Substitutions in a minibinder against a SnoaL-like domain protein

The starting design was a helical minibinder of 68 residues that rested mainly its first and third helices against a SnoaL-like domain protein. All structures were modeled, so every effect on binding is a prediction rather than a measurement.

Target sequence: MMVKEAENLENQENLELFCNEWLNAWTGNKPKNLIDFYADDTYYRDPANSEGINGCEHLLNYFEKLLKRNPNWKWELIELFPTEKGFNFKWKSTIPIGTEQIIEYGMDIVELEPSNKRKIKRNEVYFDRTQFFSTLKKKM

Starting binder: VSNDFRSAEDRKFETDYEAMLDEVDEAKDFDEVRAEVREFLRDNGRETEKAFNFVYAIGKEEFRRMRQ

Computed backbone of the complex, before any changes:
């Protein structure tokens, strides 16, 4: 095994460890724990905020509402793809809705702060809510 | 690339659902929760007993959670 292959596997494992720690902060109503993963001047977007949120102060306000509404959503790292500036990854979410449960998949772009790779500089979330709303409509 | 393949009716339904949950979060009591759920269903042409019972269960859980 070449030294570069071993270093690549170790980098993969380190990013997966970080990602799992970060995903654990998305479950429960712990917005201050979640925001600690983000750089002060971070950029965040998701389908509900397609134009993006700039800076930790605004992002914390959003996370406070989001996590209070959705404390029981669960997140699982499915596959992680290292990049030059961080990683992209596929996740699986388990979403309770009433007495039912929905499985959704999505992907994130994550760029880490060059000076502190424990801080997210840019986070973009990509998924659609088609499965959620089609399930909701079926139960109605 | 914008990926909005949903109909205008689907987009309205999704927007109205999220707005209904926002109103439920600010509701004073369960009577207001029921009223918001009924308004959402009526505005989307789905006001049946079955739909109300299902969506109201969601609204009750949202309301209770916001009071924790």
């Amino acid at each position: 095994m070449m030294v570069k292959e071993a270093e690549n596997l170790e980098n993969q494992e380190n990013l997966e460890l970080f990602c799992n720690e970060w995903l654990n902060a998305w479950t429960g109503n712990k917005p201050k724990n979640l925001i600690d993963f983000y750089a002060d001047d971070t950029y965040y977007r998701d389908p509900a905020n397609s134009e993006g949120i700039n800076g930790c102060e605004h992002l914390l306000n959003y996370f406070e509402k989001l996590l209070k509404r959705n404390p029981n959503w669960k997140w699982e790292l499915i596959e992680l793809f290292p990049t030059e500036k961080g990683f992209n990854f596929k996740w699986k979410s388990t979403i309770p809705i009433g007495t039912e449960q929905i499985i959704e998949y999505g992907m994130d772009i994550v760029e880490l702060e060059p000076s502190n790779k424990r801080k997210i500089k840019r986070n973009e979330v990509y998924f659609d809510r088609t499965q959620f709303f089609s399930t909701l409509k079926k139960k109605m | 690339v914008s990926n909005d393949f949903r109909s205008a009716e689907d987009r309205k339904f999704e927007t109205d659902y999220e707005a209904m949950l926002d109103e439920v979060d600010e509701a004073k009591d369960f009577d207001e929760v029921r009223a918001e759920v009924r308004e959402f269903l009526r505005d989307n042409g789905r006001e049946t007993e079955k739909a109300f019972n299902f969506v109201y269960a969601i609204g009750k859980e949202e309301f209770r959670r916001m009071r924790q």

Residues belong to the binder unless marked as the target's. On helix 1, Phe13, Glu14 and Tyr17 gathered around target Phe133, while Asp10, Glu18, Asp22 and Asp25 paired with lysines and arginines. Helix 3 reached from target Met140 to target Lys68 and Arg69. Each step began from the parent sequence, the best design so far.

Step 1, p.Glu14Met/p.Tyr17Val, replaced two residues lying against target Phe133; the tyrosine also met target Phe132 and Leu136. Predicted binding was weaker. The variant could not be placed reliably, perhaps because valine was too small to cover that hydrophobic patch.

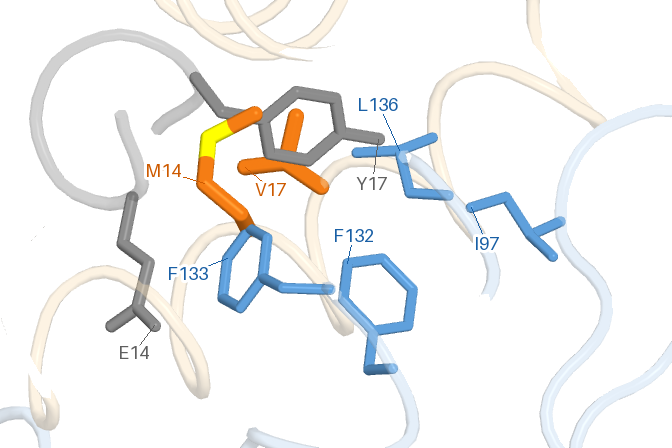
Substitutions p.Glu14Met/p.Tyr17Val overlaid on the parent pose near target Phe132, Phe133 and Leu136, with old side chains gray, new ones orange and target residues blue. Each close-up shows one of several predicted models, with close polar atoms joined by dashes; the text goes by what most predictions agree on, which may be fewer bonds.

Step 2 was p.Glu18Leu/p.Lys50Ile/p.Glu62Arg. Both glutamates had paired with target Arg69, Glu18 also with target Arg129, and Lys50 had touched target Met140. The result was a predicted loss. No dependable pose emerged; removing acids and adding an arginine plausibly suited this basic surface poorly.

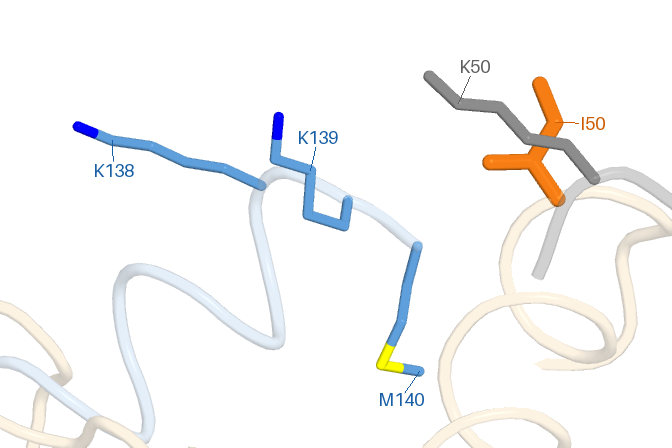
Substitution p.Lys50Ile overlaid on the parent pose near target Lys139 and Met140.

In step 3, p.Arg46Leu/p.Phe54Val changed a loop arginine beside target Lys137 and Met140, and a helix 3 ring against target Leu136 and Lys139. Predicted affinity increased, and both substitutions were kept. Each new side chain met target Met140, and Val54 also touched target Lys139. Relief of repulsion from target Lys137 may have contributed.

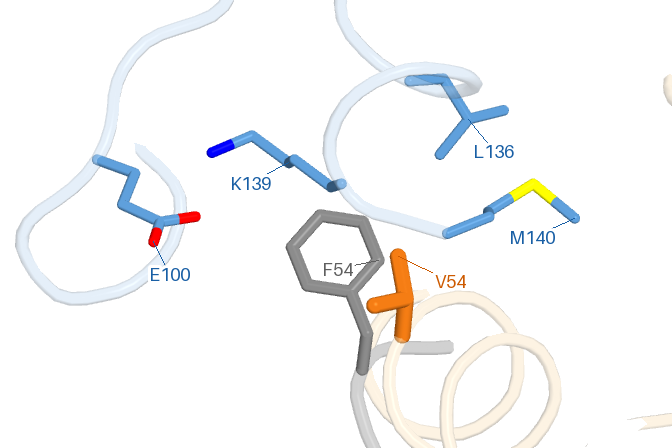
Substitution p.Phe54Val with target Leu136, Lys139 and Met140.

Step 4 introduced p.Leu21Val/p.Ile58Lys/p.Arg65Tyr. Leu21 had grazed target Arg69, Ile58 had brushed target Ile97 and Leu136, and Arg65 had hydrogen-bonded to the backbone of target Arg69. The set was predicted to be harmful. Its placement was uncertain, possibly reflecting a charge near hydrophobic residues or loss of that bond.

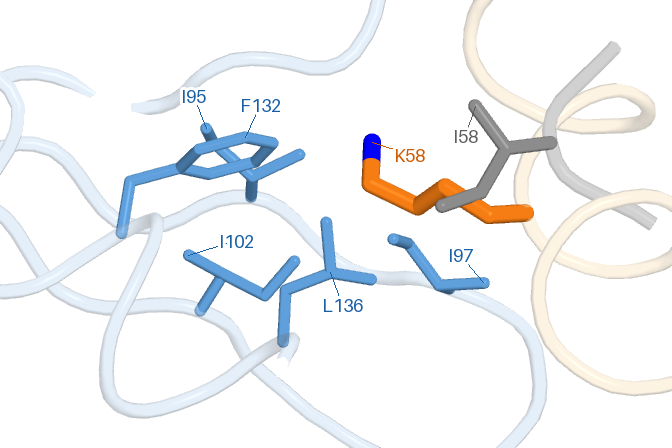
Substitution p.Ile58Lys overlaid on the parent pose near target Ile97 and Leu136.

Step 5, p.Glu14Lys/p.Val54Thr/p.Val55His, altered the glutamate against target Phe133 and two valines against target Met140. A large predicted loss followed. There was no trustworthy pose, but more polar side chains probably made poor partners for methionine.

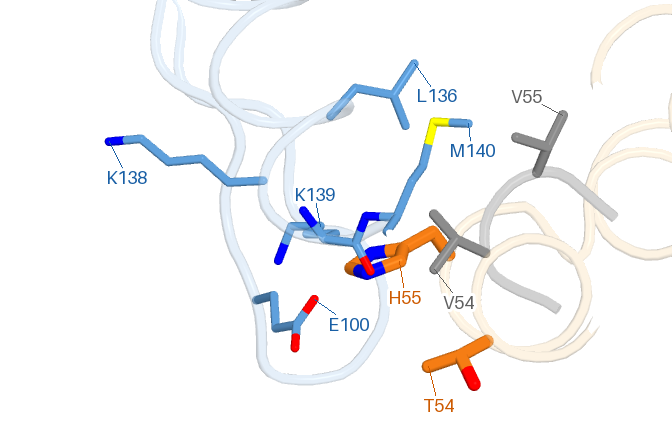
Substitutions p.Val54Thr/p.Val55His overlaid on the parent pose near target Lys139 and Met140.

Step 6 made p.Lys50Trp/p.Arg65Glu/p.Gln68Trp. Lys50 had rested on target Met140, Arg65 had engaged target Arg69 and Pro71, and terminal Gln68 had skimmed target Lys68. Predicted affinity decreased sharply. The binding mode was unresolved; bulky rings or loss of the arginine's hydrogen bond could have been responsible.

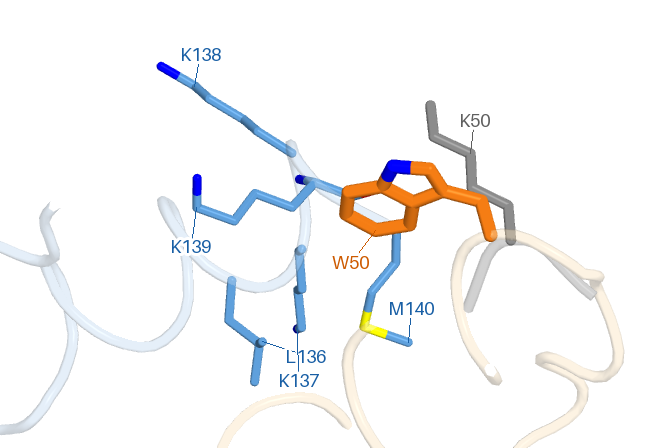
Substitution p.Lys50Trp overlaid on the parent pose near target Lys139 and Met140.

In step 7, p.Leu21Met/p.Ala51Ser/p.Glu62Ser replaced a leucine grazing target Arg69, an alanine against target Met140 and a glutamate salt-bridged to target Arg69. The variant was superior by the score and became the parent sequence. Ser51 kept the methionine contact, while Met21 and Ser62 only brushed the arginine. With a salt bridge gone, the contacts did not explain the gain.

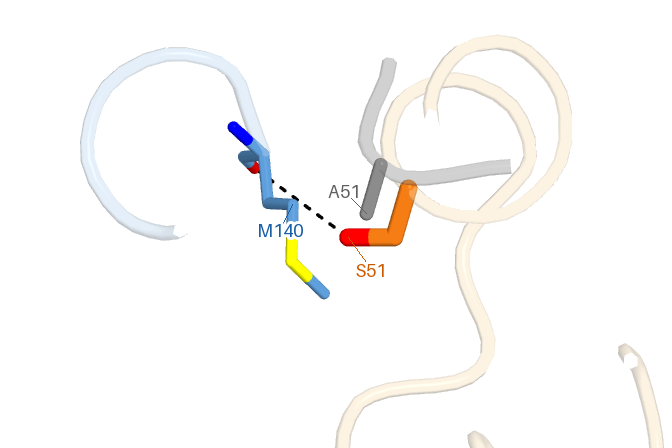
Substitution p.Ala51Ser with target Met140.

Step 8, p.Ser51Ala/p.Val54Phe/p.Met66Phe, changed helix 3 residues touching target Met140, Lys139 and Lys68, respectively. It was predicted to be harmful. Ala51 kept its contact, Phe54 added target Ile97, Leu136 and Met140, and Phe66 spread over target Lys65, Lys68 and Arg69. However, the backbone hydrogen bond at position 66 vanished, and Phe13, Tyr17 and Lys50 lost some packing, suggesting that the rings disturbed the fit.

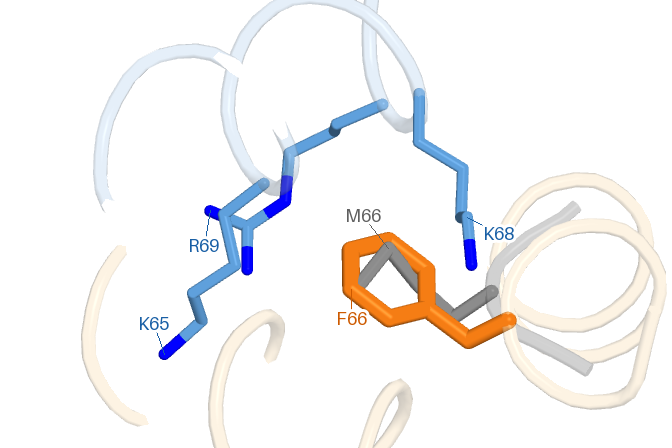
Substitution p.Met66Phe with target Lys65, Lys68 and Arg69.

Step 9 was p.Glu14Leu/p.Ile58Leu/p.Met66Glu. Glu14 had met target Phe133, Ile58 had skimmed target Ile97 and Leu136, and Met66 had made a backbone hydrogen bond with target Lys68. Predicted binding was much weaker. Without a reliable pose, the cause remained unclear.

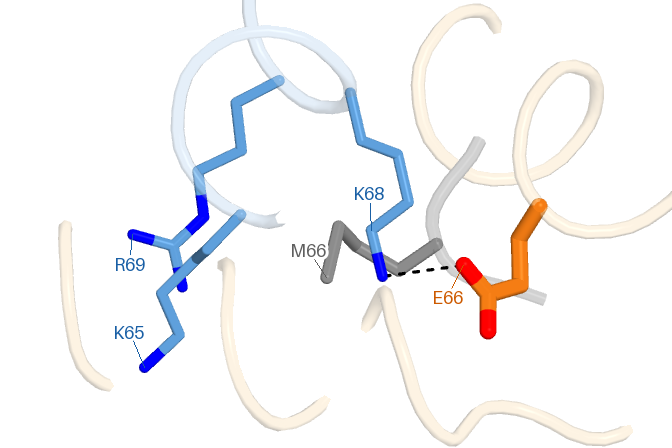
Substitution p.Met66Glu with target Lys65, Lys68 and Arg69.

Step 10 brought p.Phe13Lys/p.Glu18Ile/p.Met66Ile. Phe13 had nestled among target Phe133, Leu136, Lys137 and Met140, Glu18 had paired with target Arg129, and Met66 had met target Lys68. The variant was far inferior by the score. It found no convincing placement, plausibly because it gave up both aromatic packing and a salt bridge.

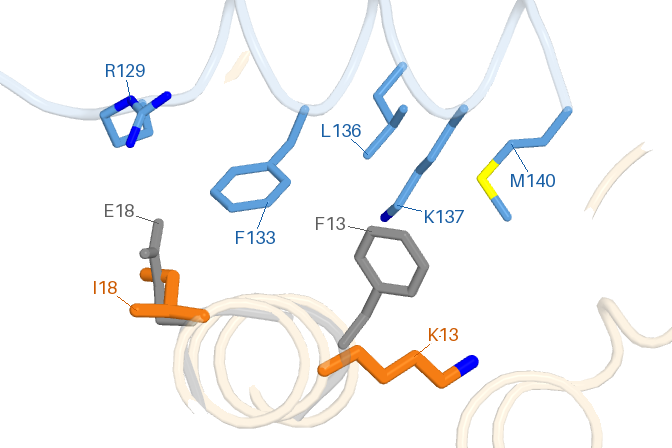
Substitutions p.Phe13Lys/p.Glu18Ile overlaid on the parent pose near target Arg129, Phe133 and Lys137.

Step 11, p.Asp4Ala/p.Glu18Asp/p.Met66Gln, involved a loop residue with no lasting contact and the partners of target Arg129 and Lys68. It gave a predicted gain and was carried forward. Ala4 stayed free and Asp18 kept the salt bridge. Gln66 retained the old contacts and added a hydrogen bond to the backbone of target Lys65, which may have helped. Elsewhere, Glu26 paired with that lysine and Met21 settled against target Arg69.

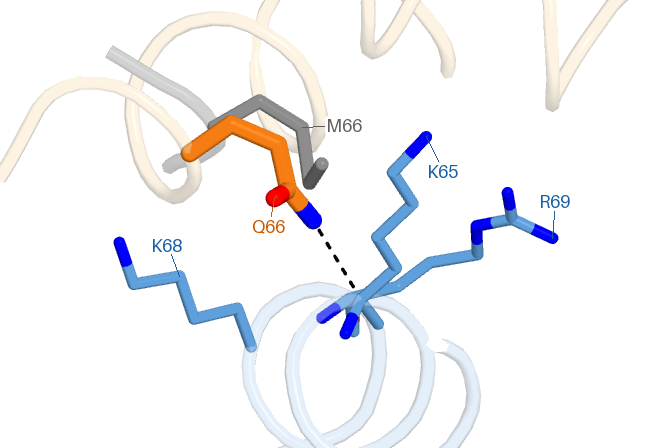
Substitution p.Met66Gln with target Lys65, Lys68 and Arg69.

In step 12, p.Lys28Pro/p.Asp29Asn/p.Val55Met changed two loop residues without steady contacts and a valine against target Met140. Predicted affinity decreased greatly. Met55 still touched that methionine and Leu41 joined it, but Phe13 and Leu46 lost it, and Asp22 lost its bridge to target Arg69. Either the longer side chain or the proline may have shifted the fit.

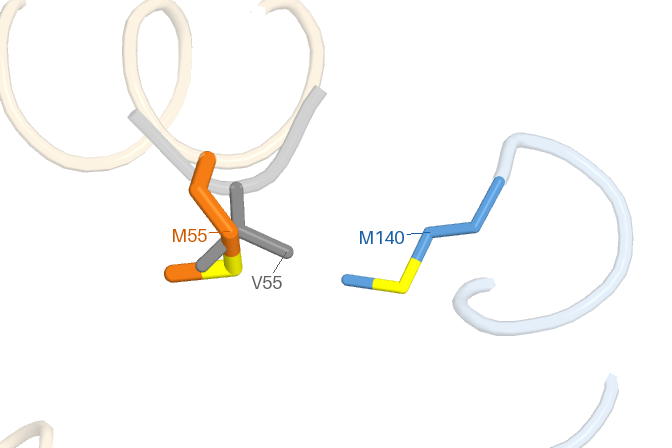
Substitution p.Val55Met with target Met140.

Step 13, p.Phe5Gly/p.Leu46Ala, trimmed two loop residues, of which only Leu46 had a steady partner, target Met140. Predicted binding weakened. Gly5 remained unengaged, Ala46 scarcely reached the methionine, and Gln66 lost its bond to target Lys65. Alanine was probably too short.

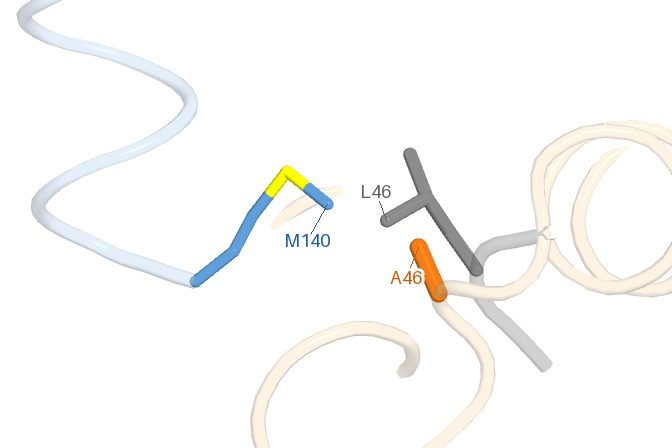
Substitution p.Leu46Ala with target Met140.

Step 14 made p.Asp18Leu/p.Met21Phe/p.Ser62Gly. Asp18 had paired with target Arg129, while Met21 and, faintly, Ser62 had touched target Arg69. This was predicted to be very harmful. No pose was dependable; the missing acid or a helix loosened by glycine might explain it.

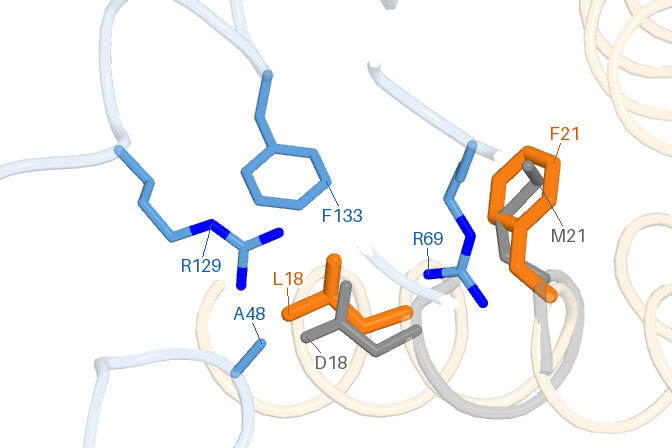
Substitutions p.Asp18Leu/p.Met21Phe overlaid on the parent pose near target Arg69 and Arg129.

Step 15 was p.Arg6Lys/p.Ala19Lys/p.Asp22Asn. Loop residue Arg6 had grazed target Thr130; on helix 1, Ala19 had no steady partner and Asp22 had paired with target Arg69. The set was predicted to be helpful and entered the parent sequence. Lys6 formed a salt bridge with target Asp128, a possible source of the gain, while Lys19 stayed free and Asn22 hydrogen-bonded to target Arg69. Asp18 also reached target Ala48, though Phe13 left target Met140.

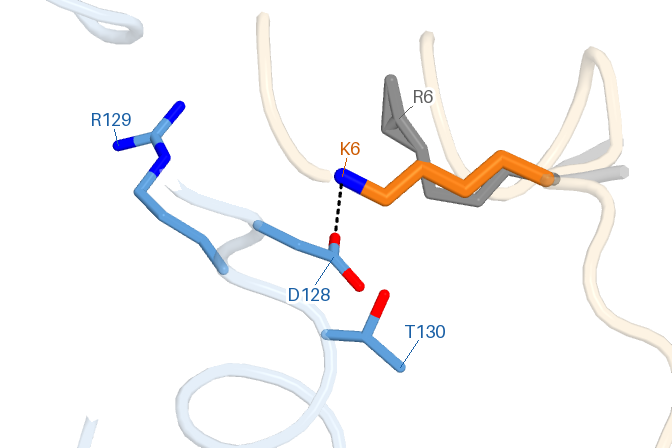
Substitution p.Arg6Lys with target Asp128, Arg129 and Thr130.

Step 16, p.Glu26Asp/p.Phe63Trp, shortened a helix 1 acid paired with target Lys65 and enlarged a helix 3 ring lacking steady target contact. Predicted binding was stronger, and both were retained. Asp26 kept the bridge and Trp63 remained unengaged, so the contacts offered no explanation.

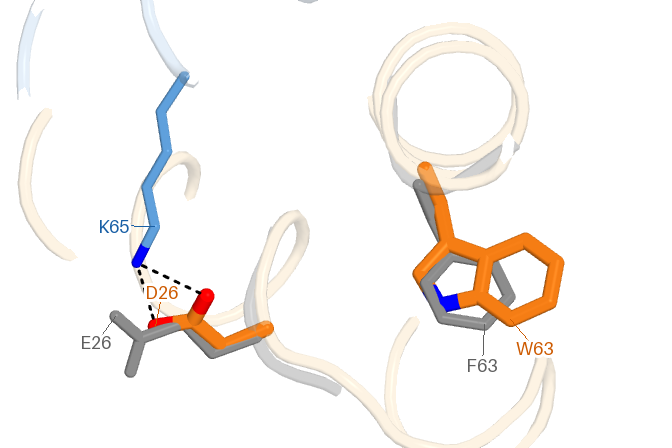
Substitutions p.Glu26Asp/p.Phe63Trp with target Lys65.

Step 17 introduced p.Glu14Gln/p.Leu41Glu/p.Gln66Asn. Glu14 had touched target Phe133, Leu41 on helix 2 had brushed target Met140, and Gln66 had bonded to target Lys65 and Lys68. The predicted loss was large. Placement was uncertain; a charge near the methionine or an amide with less reach could have contributed.

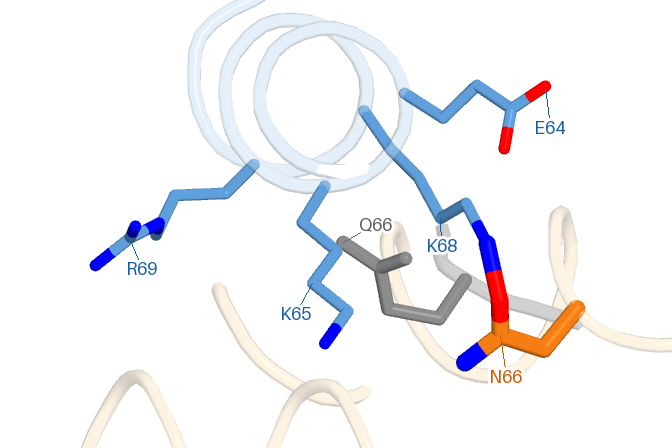
Substitution p.Gln66Asn with target Lys65 and Lys68.

The best design was that of step 16, which accumulated the substitutions of steps 3, 7, 11, 15 and 16. Its interface was modeled with confidence, and its predicted binding was far stronger than at the start.

Final binder: VSNAFKSAEDRKFETDYDKMMNEVDDAKDFDEVRAEVREFLRDNGLETEKSFNVVYAIGKESWRRQRQ

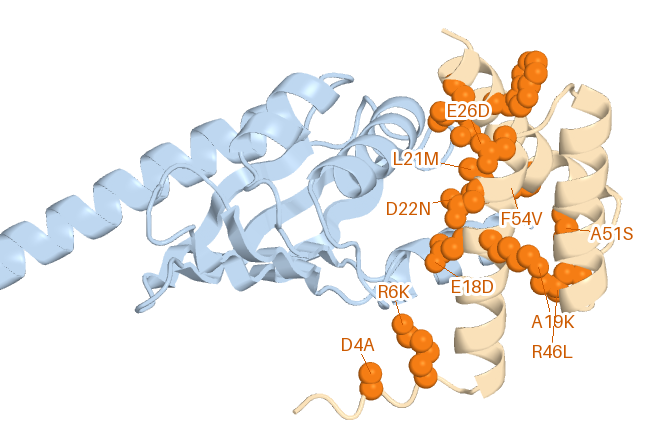
The final complex, with the target pale blue, the binder pale orange and side chains that differ from the start as orange spheres.

Because substitutions always came in groups, preferences at single positions remained inferences. The predictions favored aromatic Phe13 and Tyr17, together with Glu14, against target Phe133. Around target Met140 they favored the moderate aliphatic side chains of Leu46, Val54 and Val55, alongside Lys50 and a small Ser51.

The favored polar contacts placed acids at positions 10, 18, 25 and 26 opposite target Lys137, Arg129, Arg69 and Lys65, respectively, and Lys6 opposite target Asp128. Met21 and Asn22 engaged target Arg69, while Arg65 and Gln66 supplied long hydrogen-bond donors to the target backbone. Not every salt bridge was needed, since those at positions 22 and 62 disappeared during predicted gains.

The predictions disfavored combinations that replaced Phe13, Glu14, Tyr17 or Arg65, made position 18 hydrophobic, shrank Leu46, or put bulkier side chains at positions 50, 54 and 55.